Design review of a nanobody against an Acinetobacter Imm45 family immunity protein

A loop tyrosine of the target, an Imm45 family immunity protein from Acinetobacter, lay against both a proline and a phenylalanine in CDR3 of the starting nanobody. The rest of the site spanned strands, loops and helices, mixing hydrophobic side chains with charged ones. All structures and binding outcomes here were computed, not measured, and may be mistaken.

Target sequence: MNWSKLVDNPNIRIQRGMLFKFEKKYPFKEEVIMMTCEEGFNPFGLGLISLTGAQAGDNMYTLFPNEATRNGLMSKSLIENWNEWVYPNCNINEVMIHEGLSAHEL

Starting nanobody: QVQLQESGGGLVQAGGSLRLSCAASGSISSLIRAGWYRQAPGKQREFVAISINRYTSYAGSVKGRFTISRDNAKNTVYLQMNSLEPEDTAVYYCNVPDPFDSYWGQGTQVTVSA

Backbone model:
């Protein structure tokens, strides 16, 4: 599976194991990859854990609102709320999504 | 870029209370994750409290006495410190990460006299 633009996929359900890649451009170009994870105390809750960068291996970076995940989080909702939920200083049109890694890809 | 400013420290007698504030400004999403750490003279910095969305956790030495909370409308995280003891004397730092960096405040001094 290849990376595709998140905004080109507005009607998919966001599921655990999916990956997001985005970047900041200042002061230097830097890219981060995050993975969708379930909330440990709330099996219907979802958030993102960093796989690369300064927060890699730390606790979950963000948790999406319960209202957004209770009946399944659709990518359109994530697109519309990216700046509030994830990171406001990247261009949403440059955020990439991937269905998830397999061991072969590593 | 995120800037953090702690406030609310000071001198208090044992048994007293203080409320620390950490105001975040700059290029930050909602305060989803924030923590408090402290460092006494000659000691290593130690964990005090963390808030990740609805989840909170505390160091054993402060559990039941300290409460972390936040006001997302103000991008501010708080540490309510009750039943203060001289051993709580330290510089208190807040920590707020973004996807690329981990940001720290300059610290606020808390001094608890006997």
């Amino acid at each position: 599976m290849n990376w595709s633009k998140l905004v080109d996929n507005p009607n998919i359900r966001i599921q655990r194991g999916m990956l997001f890649k985005f970047e900041k451009k200042y002061p230097f170009k830097e890219e981060v990859i995050m993975m969708t994870c379930e909330e440990g105390f709330n099996p219907f809750g979802l958030g993102l854990i960093s796989l690369t960068g300064a927060q890699a291996g730390d606790n979950m970076y963000t948790l999406f609102p319960n209202e957004a995940t209770r009946n399944g989080l659709m990518s359109k909702s994530l697109i519309e709320n990216w700046n509030e939920w994830v990171y406001p200083n990247c261009n949403i049109n440059e955020v990439m999504i991937h269905e998830g890694l397999s061991a072969h890809e590593l | 870029q995120v800037q953090l400013q702690e406030s609310g420290g000071g001198l208090v007698q044992a048994g007293g209370s203080l409320r620390l504030s950490c105001a975040a400004s700059g290029s930050i999403s909602s305060l989803i994750r924030a923590g408090w750490y402290r460092q006494a003279p000659g000691k290593q910095r130690e964990f005090v409290a963390i808030s990740i969305n609805r989840y909170t956790s505390y160091a054993g030495s402060v559990k039941g006495r300290f409460t972390i909370s936040r006001d997302n409308a103000k991008n501010t995280v708080y540490l309510q410190m009750n039943s203060l003891e001289p051993e709580d004397t330290a510089v208190y730092y807040c920590n707020v990460p973004d996807p690329f960096d981990s940001y720290w405040g300059q610290g606020t001094q808390v001094t608890v006299s006997a």

Residues are numbered sequentially along each chain, not by an antibody scheme, and every swap was in the binder. At the start, binder P99 and F100 met that tyrosine, target Y87, while CDR1 reached target D58 and T62, and CDR2 lay along target N59, L63 and N66.

For the A34V/P97A design, the expected binding was on par with the starting nanobody's. Binder position 34 in CDR1 had no lasting contact with either side chain. In CDR3, P97 had rested against target Q55, whereas alanine only grazed Q55 and Y61. The proline ring seemed dispensable, but neither swap was kept.

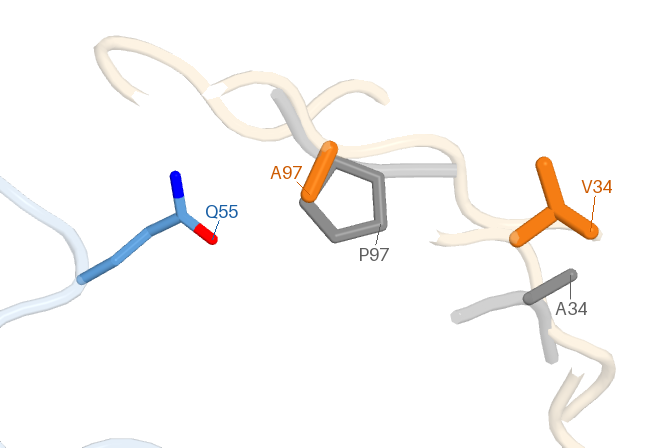
P97A and A34V are shown with target Q55, with old side chains gray, new ones orange and target residues blue. Throughout, dashed lines are the polar contacts of just the one model drawn; some don't hold up in repeat predictions, and the text doesn't count them.

The S29P/F100L design was dropped, with weaker binding predicted. Binder S29 had only skimmed the target around E84 and P88, but F100 had nestled among target F22, E23, K24, E30, E31, V32 and Y87. The variant could not be placed reliably. Leucine may have filled that pocket less well than a flat aromatic ring, though proline could also have distorted CDR1.

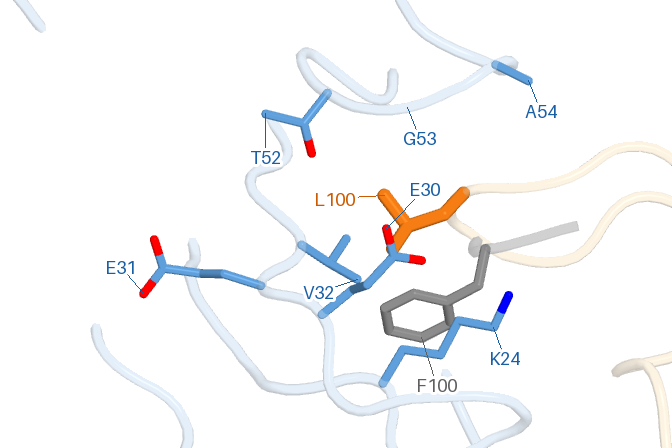
F100L is shown with target K24, E30, E31 and V32.

Set against the starting nanobody, P99I/D101K came out far worse in predicted binding. Binder P99 had fitted against the hydrophobic target residues F22, M34, Y61 and Y87. Binder D101 had formed a salt bridge with target K24 and a backbone hydrogen bond to Q55. No dependable pose emerged. Plausibly, isoleucine altered the loop's shape and lysine repelled K24, but the two effects could not be separated.

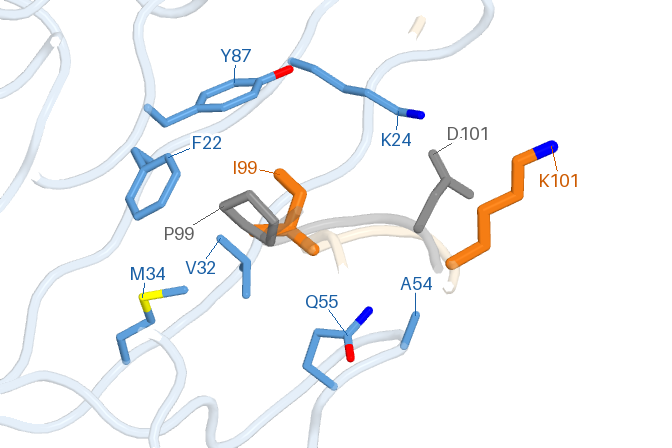
P99I/D101K is laid onto the earlier pose, with target F22, K24, M34, Q55 and Y87.

What R54H/Y55D did, in the prediction, was leave binding about as it was. In CDR2, R54 had a salt bridge to target E39 and a hydrogen bond to N66; histidine instead leaned on target L63 and P65. Binder Y55 had no steady partner, while aspartate touched L63 but brought its negative charge close to E39. New packing may have offset poorer electrostatics, and the swaps were left behind.

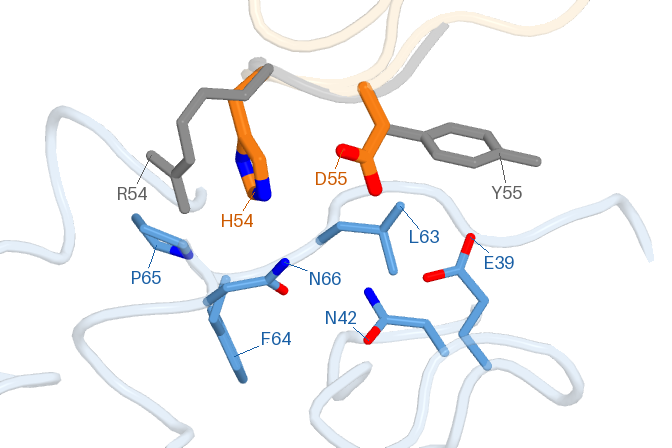
R54H/Y55D is shown with target E39, L63, P65 and N66, the old binder laid onto the new pose.

Judged against the starting nanobody, I32V conferred no real change in predicted binding. Isoleucine at this CDR1 position had touched target T62, and the smaller valine met target Y61 and W85 instead. The hydrogen bond to target N66 also passed from binder R54 to Y55. This looked like an even trade, and the start remained the best design so far.

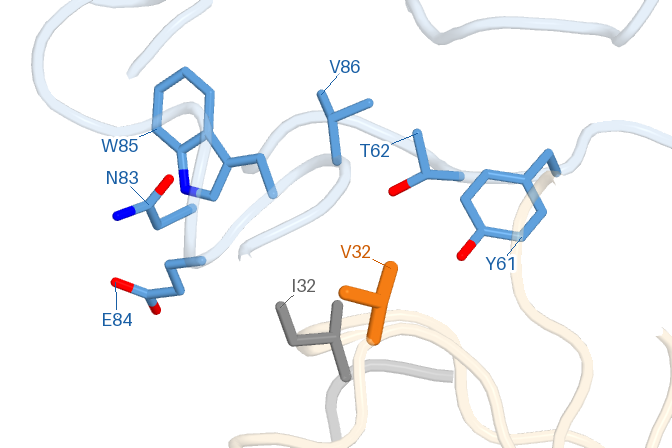
I32V is shown with target Y61, T62 and W85, the old binder laid onto the new pose.

For N53Y/P97A, binding was expected to be stronger than the starting nanobody's. Binder N53 had touched target L63; tyrosine lay against target P65, E84 and W85 and hydrogen-bonded to E84 and W85. Binder A97 still met target Q55, and binder R54 gained a salt bridge to target E67. Since P97A had brought no gain alongside A34V, the likelier contributor was the tyrosine, with its broad ring and polar tip, although it was never tried alone. Both swaps were carried forward.

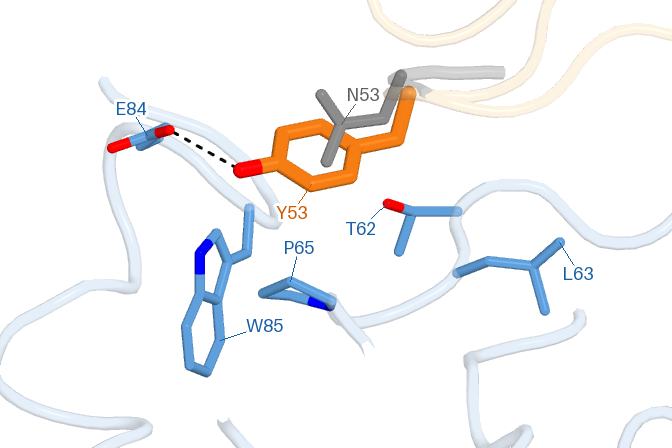
N53Y is shown with target L63, P65, E84 and W85, the old binder laid onto the new pose.

The S30A/R54P design was discarded, as it was predicted to bind far worse than the best design so far. Binder S30 had merely brushed target P88, whereas R54 had paired with target E67. The variant had no trustworthy pose. Proline removes that positive charge and restricts the backbone, so it may also have displaced the neighbouring binder Y53; a cost from S30A could not be excluded.

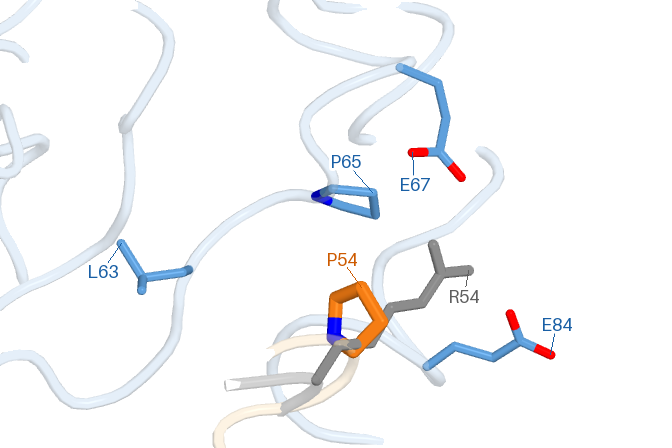
R54P is shown with target L63, P65, E67 and E84.

Compared with the best design so far, D98Q/F100V came out far worse in computed binding. Binder D98 had hydrogen-bonded to target Q55 through its backbone, which glutamine could in principle still do, while F100 had filled the pocket by target K24, V32 and Y87. The new contacts could not be established. Both designs that replaced F100 with a smaller aliphatic residue had lost ground, suggesting a need for the ring, though each carried another swap.

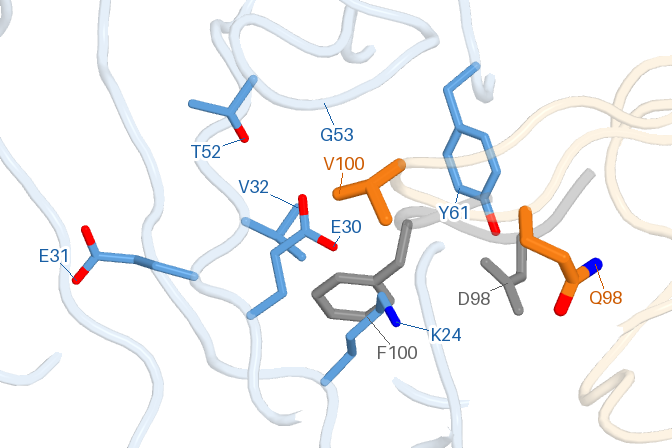
F100V and D98Q are shown with target K24, E30, V32 and Y61.

I52M essentially left predicted binding where it was. In the best design so far, binder I52 lay against target M60, T62 and L63; methionine kept M60 and T62 and exchanged L63 for Y61. This stretch appeared to accept either hydrophobic side chain. An added salt bridge from binder R54 to target E84 brought no evident benefit, and isoleucine stayed.

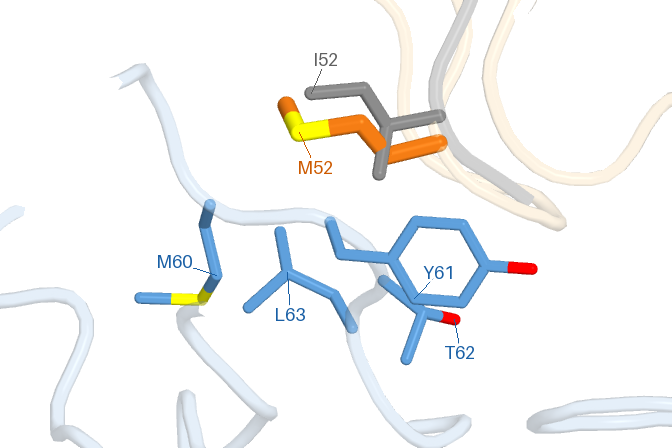
I52M is shown with target M60, Y61, T62 and L63.

Judged against the best design so far, I32V/R54Y conferred diminished binding in the prediction. Binder I32 had touched target Y61, T62 and V86, but valine kept only Y61. Tyrosine at 54 gave up the salt bridge to target E67 and found no stable partner. The nanobody shifted, and its R33 lost its bonds to target D58 and the N59 backbone. I32V alone and a histidine at 54 had been tolerated on the starting sequence, so the cost may have come from the tyrosine, the pairing or the changed background.

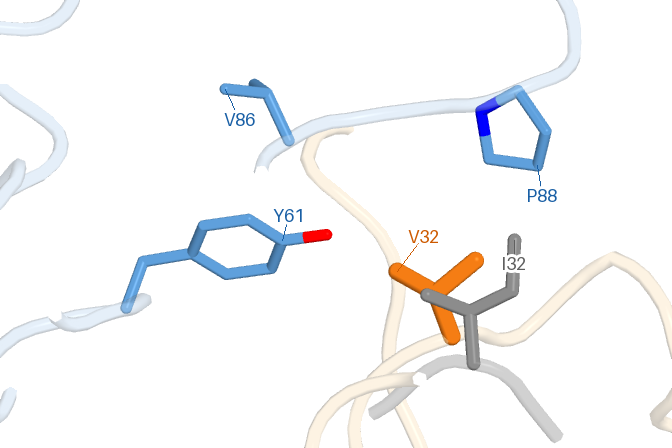
I32V is shown with target Y61, V86 and P88, the old binder laid onto the new pose.

For P99L/D101L, the expected binding was far weaker than that of the best design so far. The swaps removed the proline seated against target F22, M34, Y61 and Y87 and the aspartate paired with target K24, and no convincing pose resulted. Relieving the repulsion between binder D101 and target E30 evidently did not compensate. Because leucine is uncharged, this pair of positions seemed to need the proline's shape, the salt bridge or both, beyond simply avoiding a positive charge.

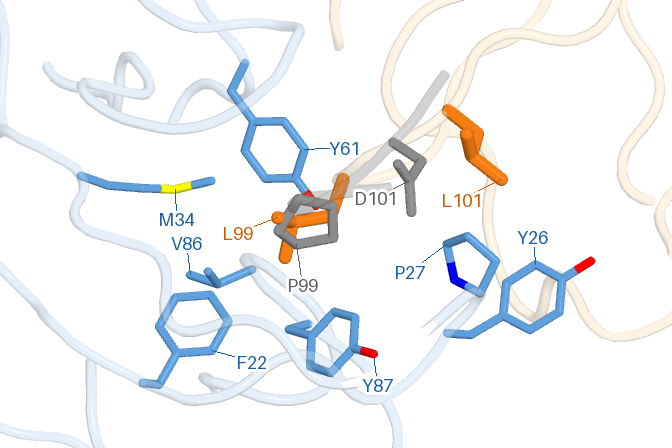
P99L/D101L is shown with target F22, M34, Y61 and Y87.

The Y53E/R54I design was set aside, with far poorer binding predicted. Binder Y53 had covered target P65, E84 and W85, and R54 had bridged to target E67. Where the variant would sit was unresolved. Losing the ring while making CDR2 more negative probably suited this acidic patch badly.

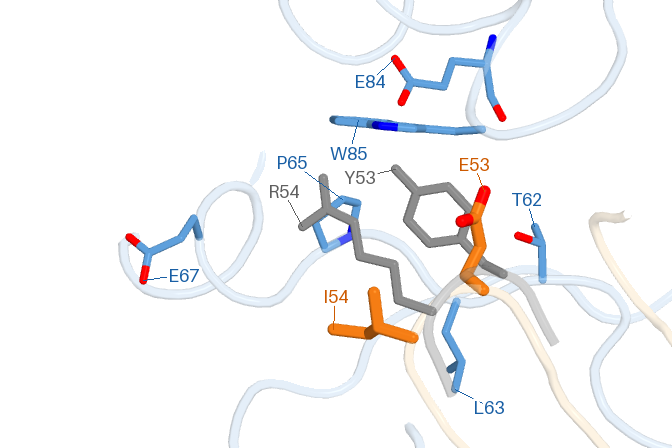
Y53E/R54I is shown with target P65, E67, E84 and W85.

Set against the best design so far, L31A/S57F came out better in predicted binding. Binder position 31 had no lasting contact before or after. Binder S57 had none either, but phenylalanine reached target L63, a natural hydrophobic partner. Elsewhere, binder S30 settled against target P88 and binder D98 against target Y87, while some contacts, including binder I52 with L63, lapsed. Covering L63 with a ring was the most direct explanation, though L31A might have helped CDR1 settle. Both swaps were kept.

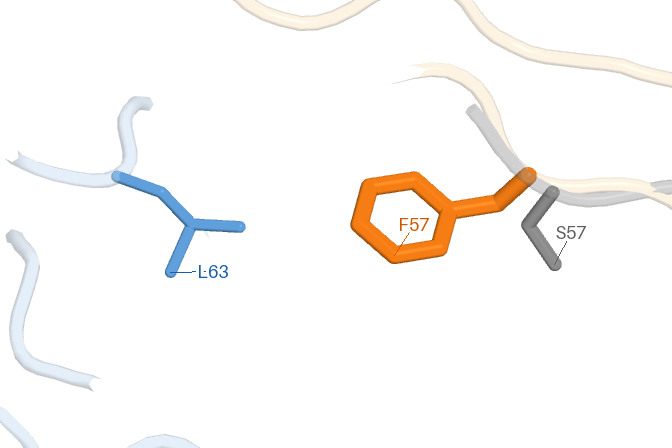
S57F is shown with target L63.

What R33K/A97H did was sharply reduce predicted binding. Binder R33 had formed a salt bridge with target D58, hydrogen-bonded to the backbone of N59 and M60, and lain against Y61; lysine kept only the salt bridge. Histidine at 97 packed against and hydrogen-bonded to target Q55, which alanine had scarcely reached, yet the nanobody shifted and its Y53 lost target P65. Charge alone probably could not replace arginine's flat, hydrogen-bonding head, although the bulkier histidine might also have forced the move.

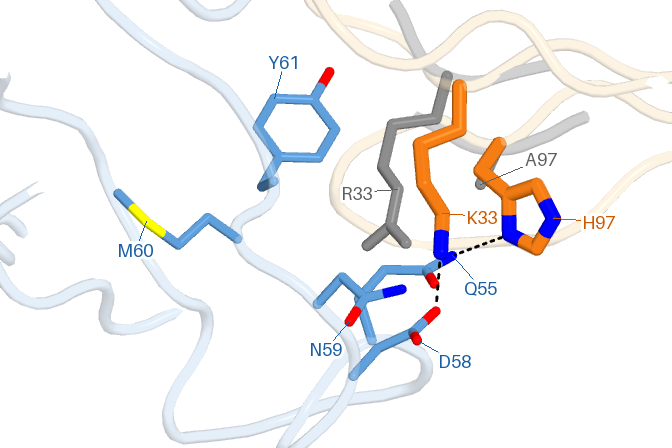
R33K/A97H is shown with target Q55, D58, N59, M60 and Y61.

Relative to the best design so far, Y55N conferred weaker modelled binding. Binder Y55 by now rested on target L63 and hydrogen-bonded to the backbone of target F64. Asparagine kept the L63 contact but lost the bond, presumably because it was too short. Aspartate had been tolerated here alongside R54H, perhaps because the tyrosine had not then engaged the target.

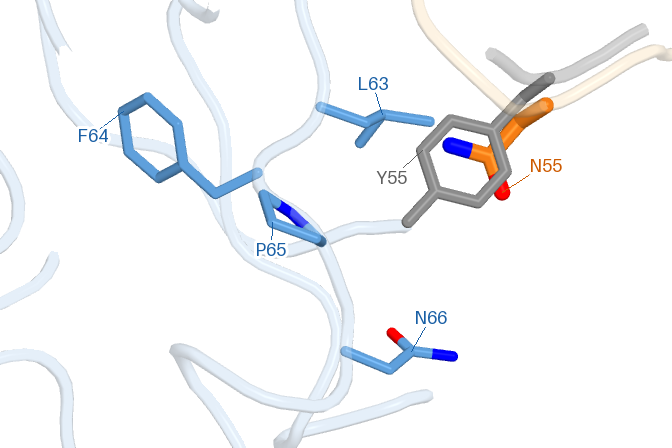
Y55N is shown with target L63, F64, P65 and N66.

For I32L, binding was expected to be stronger than that of the best design so far. Binder I32 had been left touching only target Y61. Leucine lay against target Y61, W85 and V86, and the backbones of binder L32 and S30 both hydrogen-bonded to Y61. Binder R33 also gained packing against target D58 and N59. Leucine branches farther from the backbone than isoleucine or valine, which may have let CDR1 fit more closely. The swap was kept.

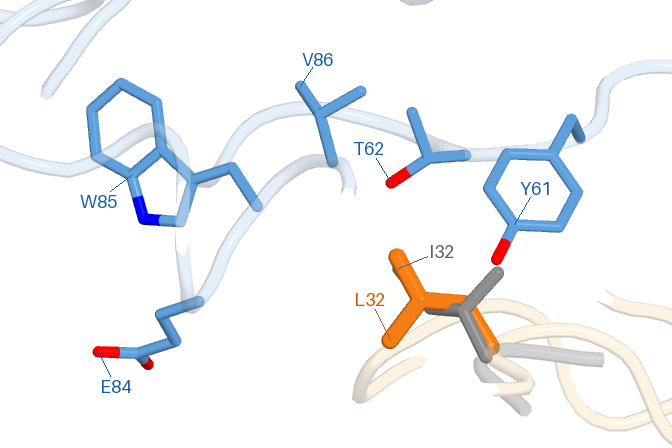
I32L is shown with target Y61, W85 and V86.

The best design overall carried L31A/I32L/N53Y/S57F/P97A. It was predicted to bind far better than the start, with moderate confidence in the modelled interface.

Final nanobody: QVQLQESGGGLVQAGGSLRLSCAASGSISSALRAGWYRQAPGKQREFVAISIYRYTFYAGSVKGRFTISRDNAKNTVYLQMNSLEPEDTAVYYCNVADPFDSYWGQGTQVTVSA

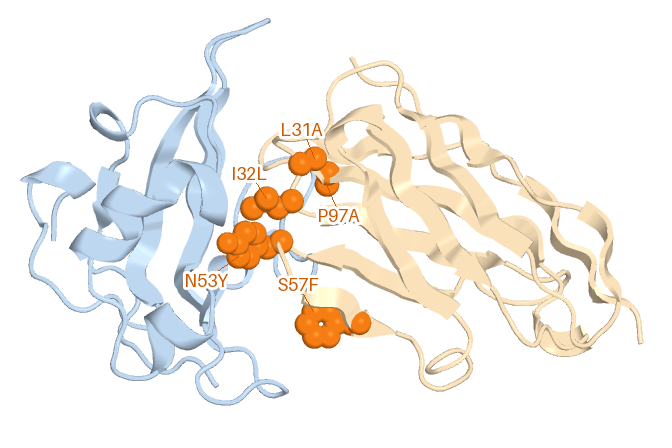
The whole final complex is shown with the target pale blue, the binder pale orange and side chains that differ from the start as orange spheres.

In CDR3, the predictions favored a proline at 99 against target F22, M34, Y61 and Y87, a phenylalanine at 100 in the adjoining pocket, and an aspartate at 101 facing target K24. In CDR1, they favored arginine at 33 for target D58 and the nearby backbone, and leucine at 32 for target Y61, W85 and V86. In CDR2, they favored aromatic residues: tyrosine at 53 against target P65, E84 and W85, tyrosine at 55 reaching the target backbone at F64, and phenylalanine at 57 on target L63. Arginine at 54 complemented target E67, and binder position 52 accepted isoleucine or methionine.

Only binder positions 32, 52 and 55 were tested by single swaps, so the other preferences were inferred from pairs. Within that limit, the predictions argued against smaller aliphatic residues at 100, replacing P99 and D101 together, lysine at 33 with a bulkier residue at 97, shortening an engaged Y55, proline at 54, and a more negative CDR2 beside target E67 and E84.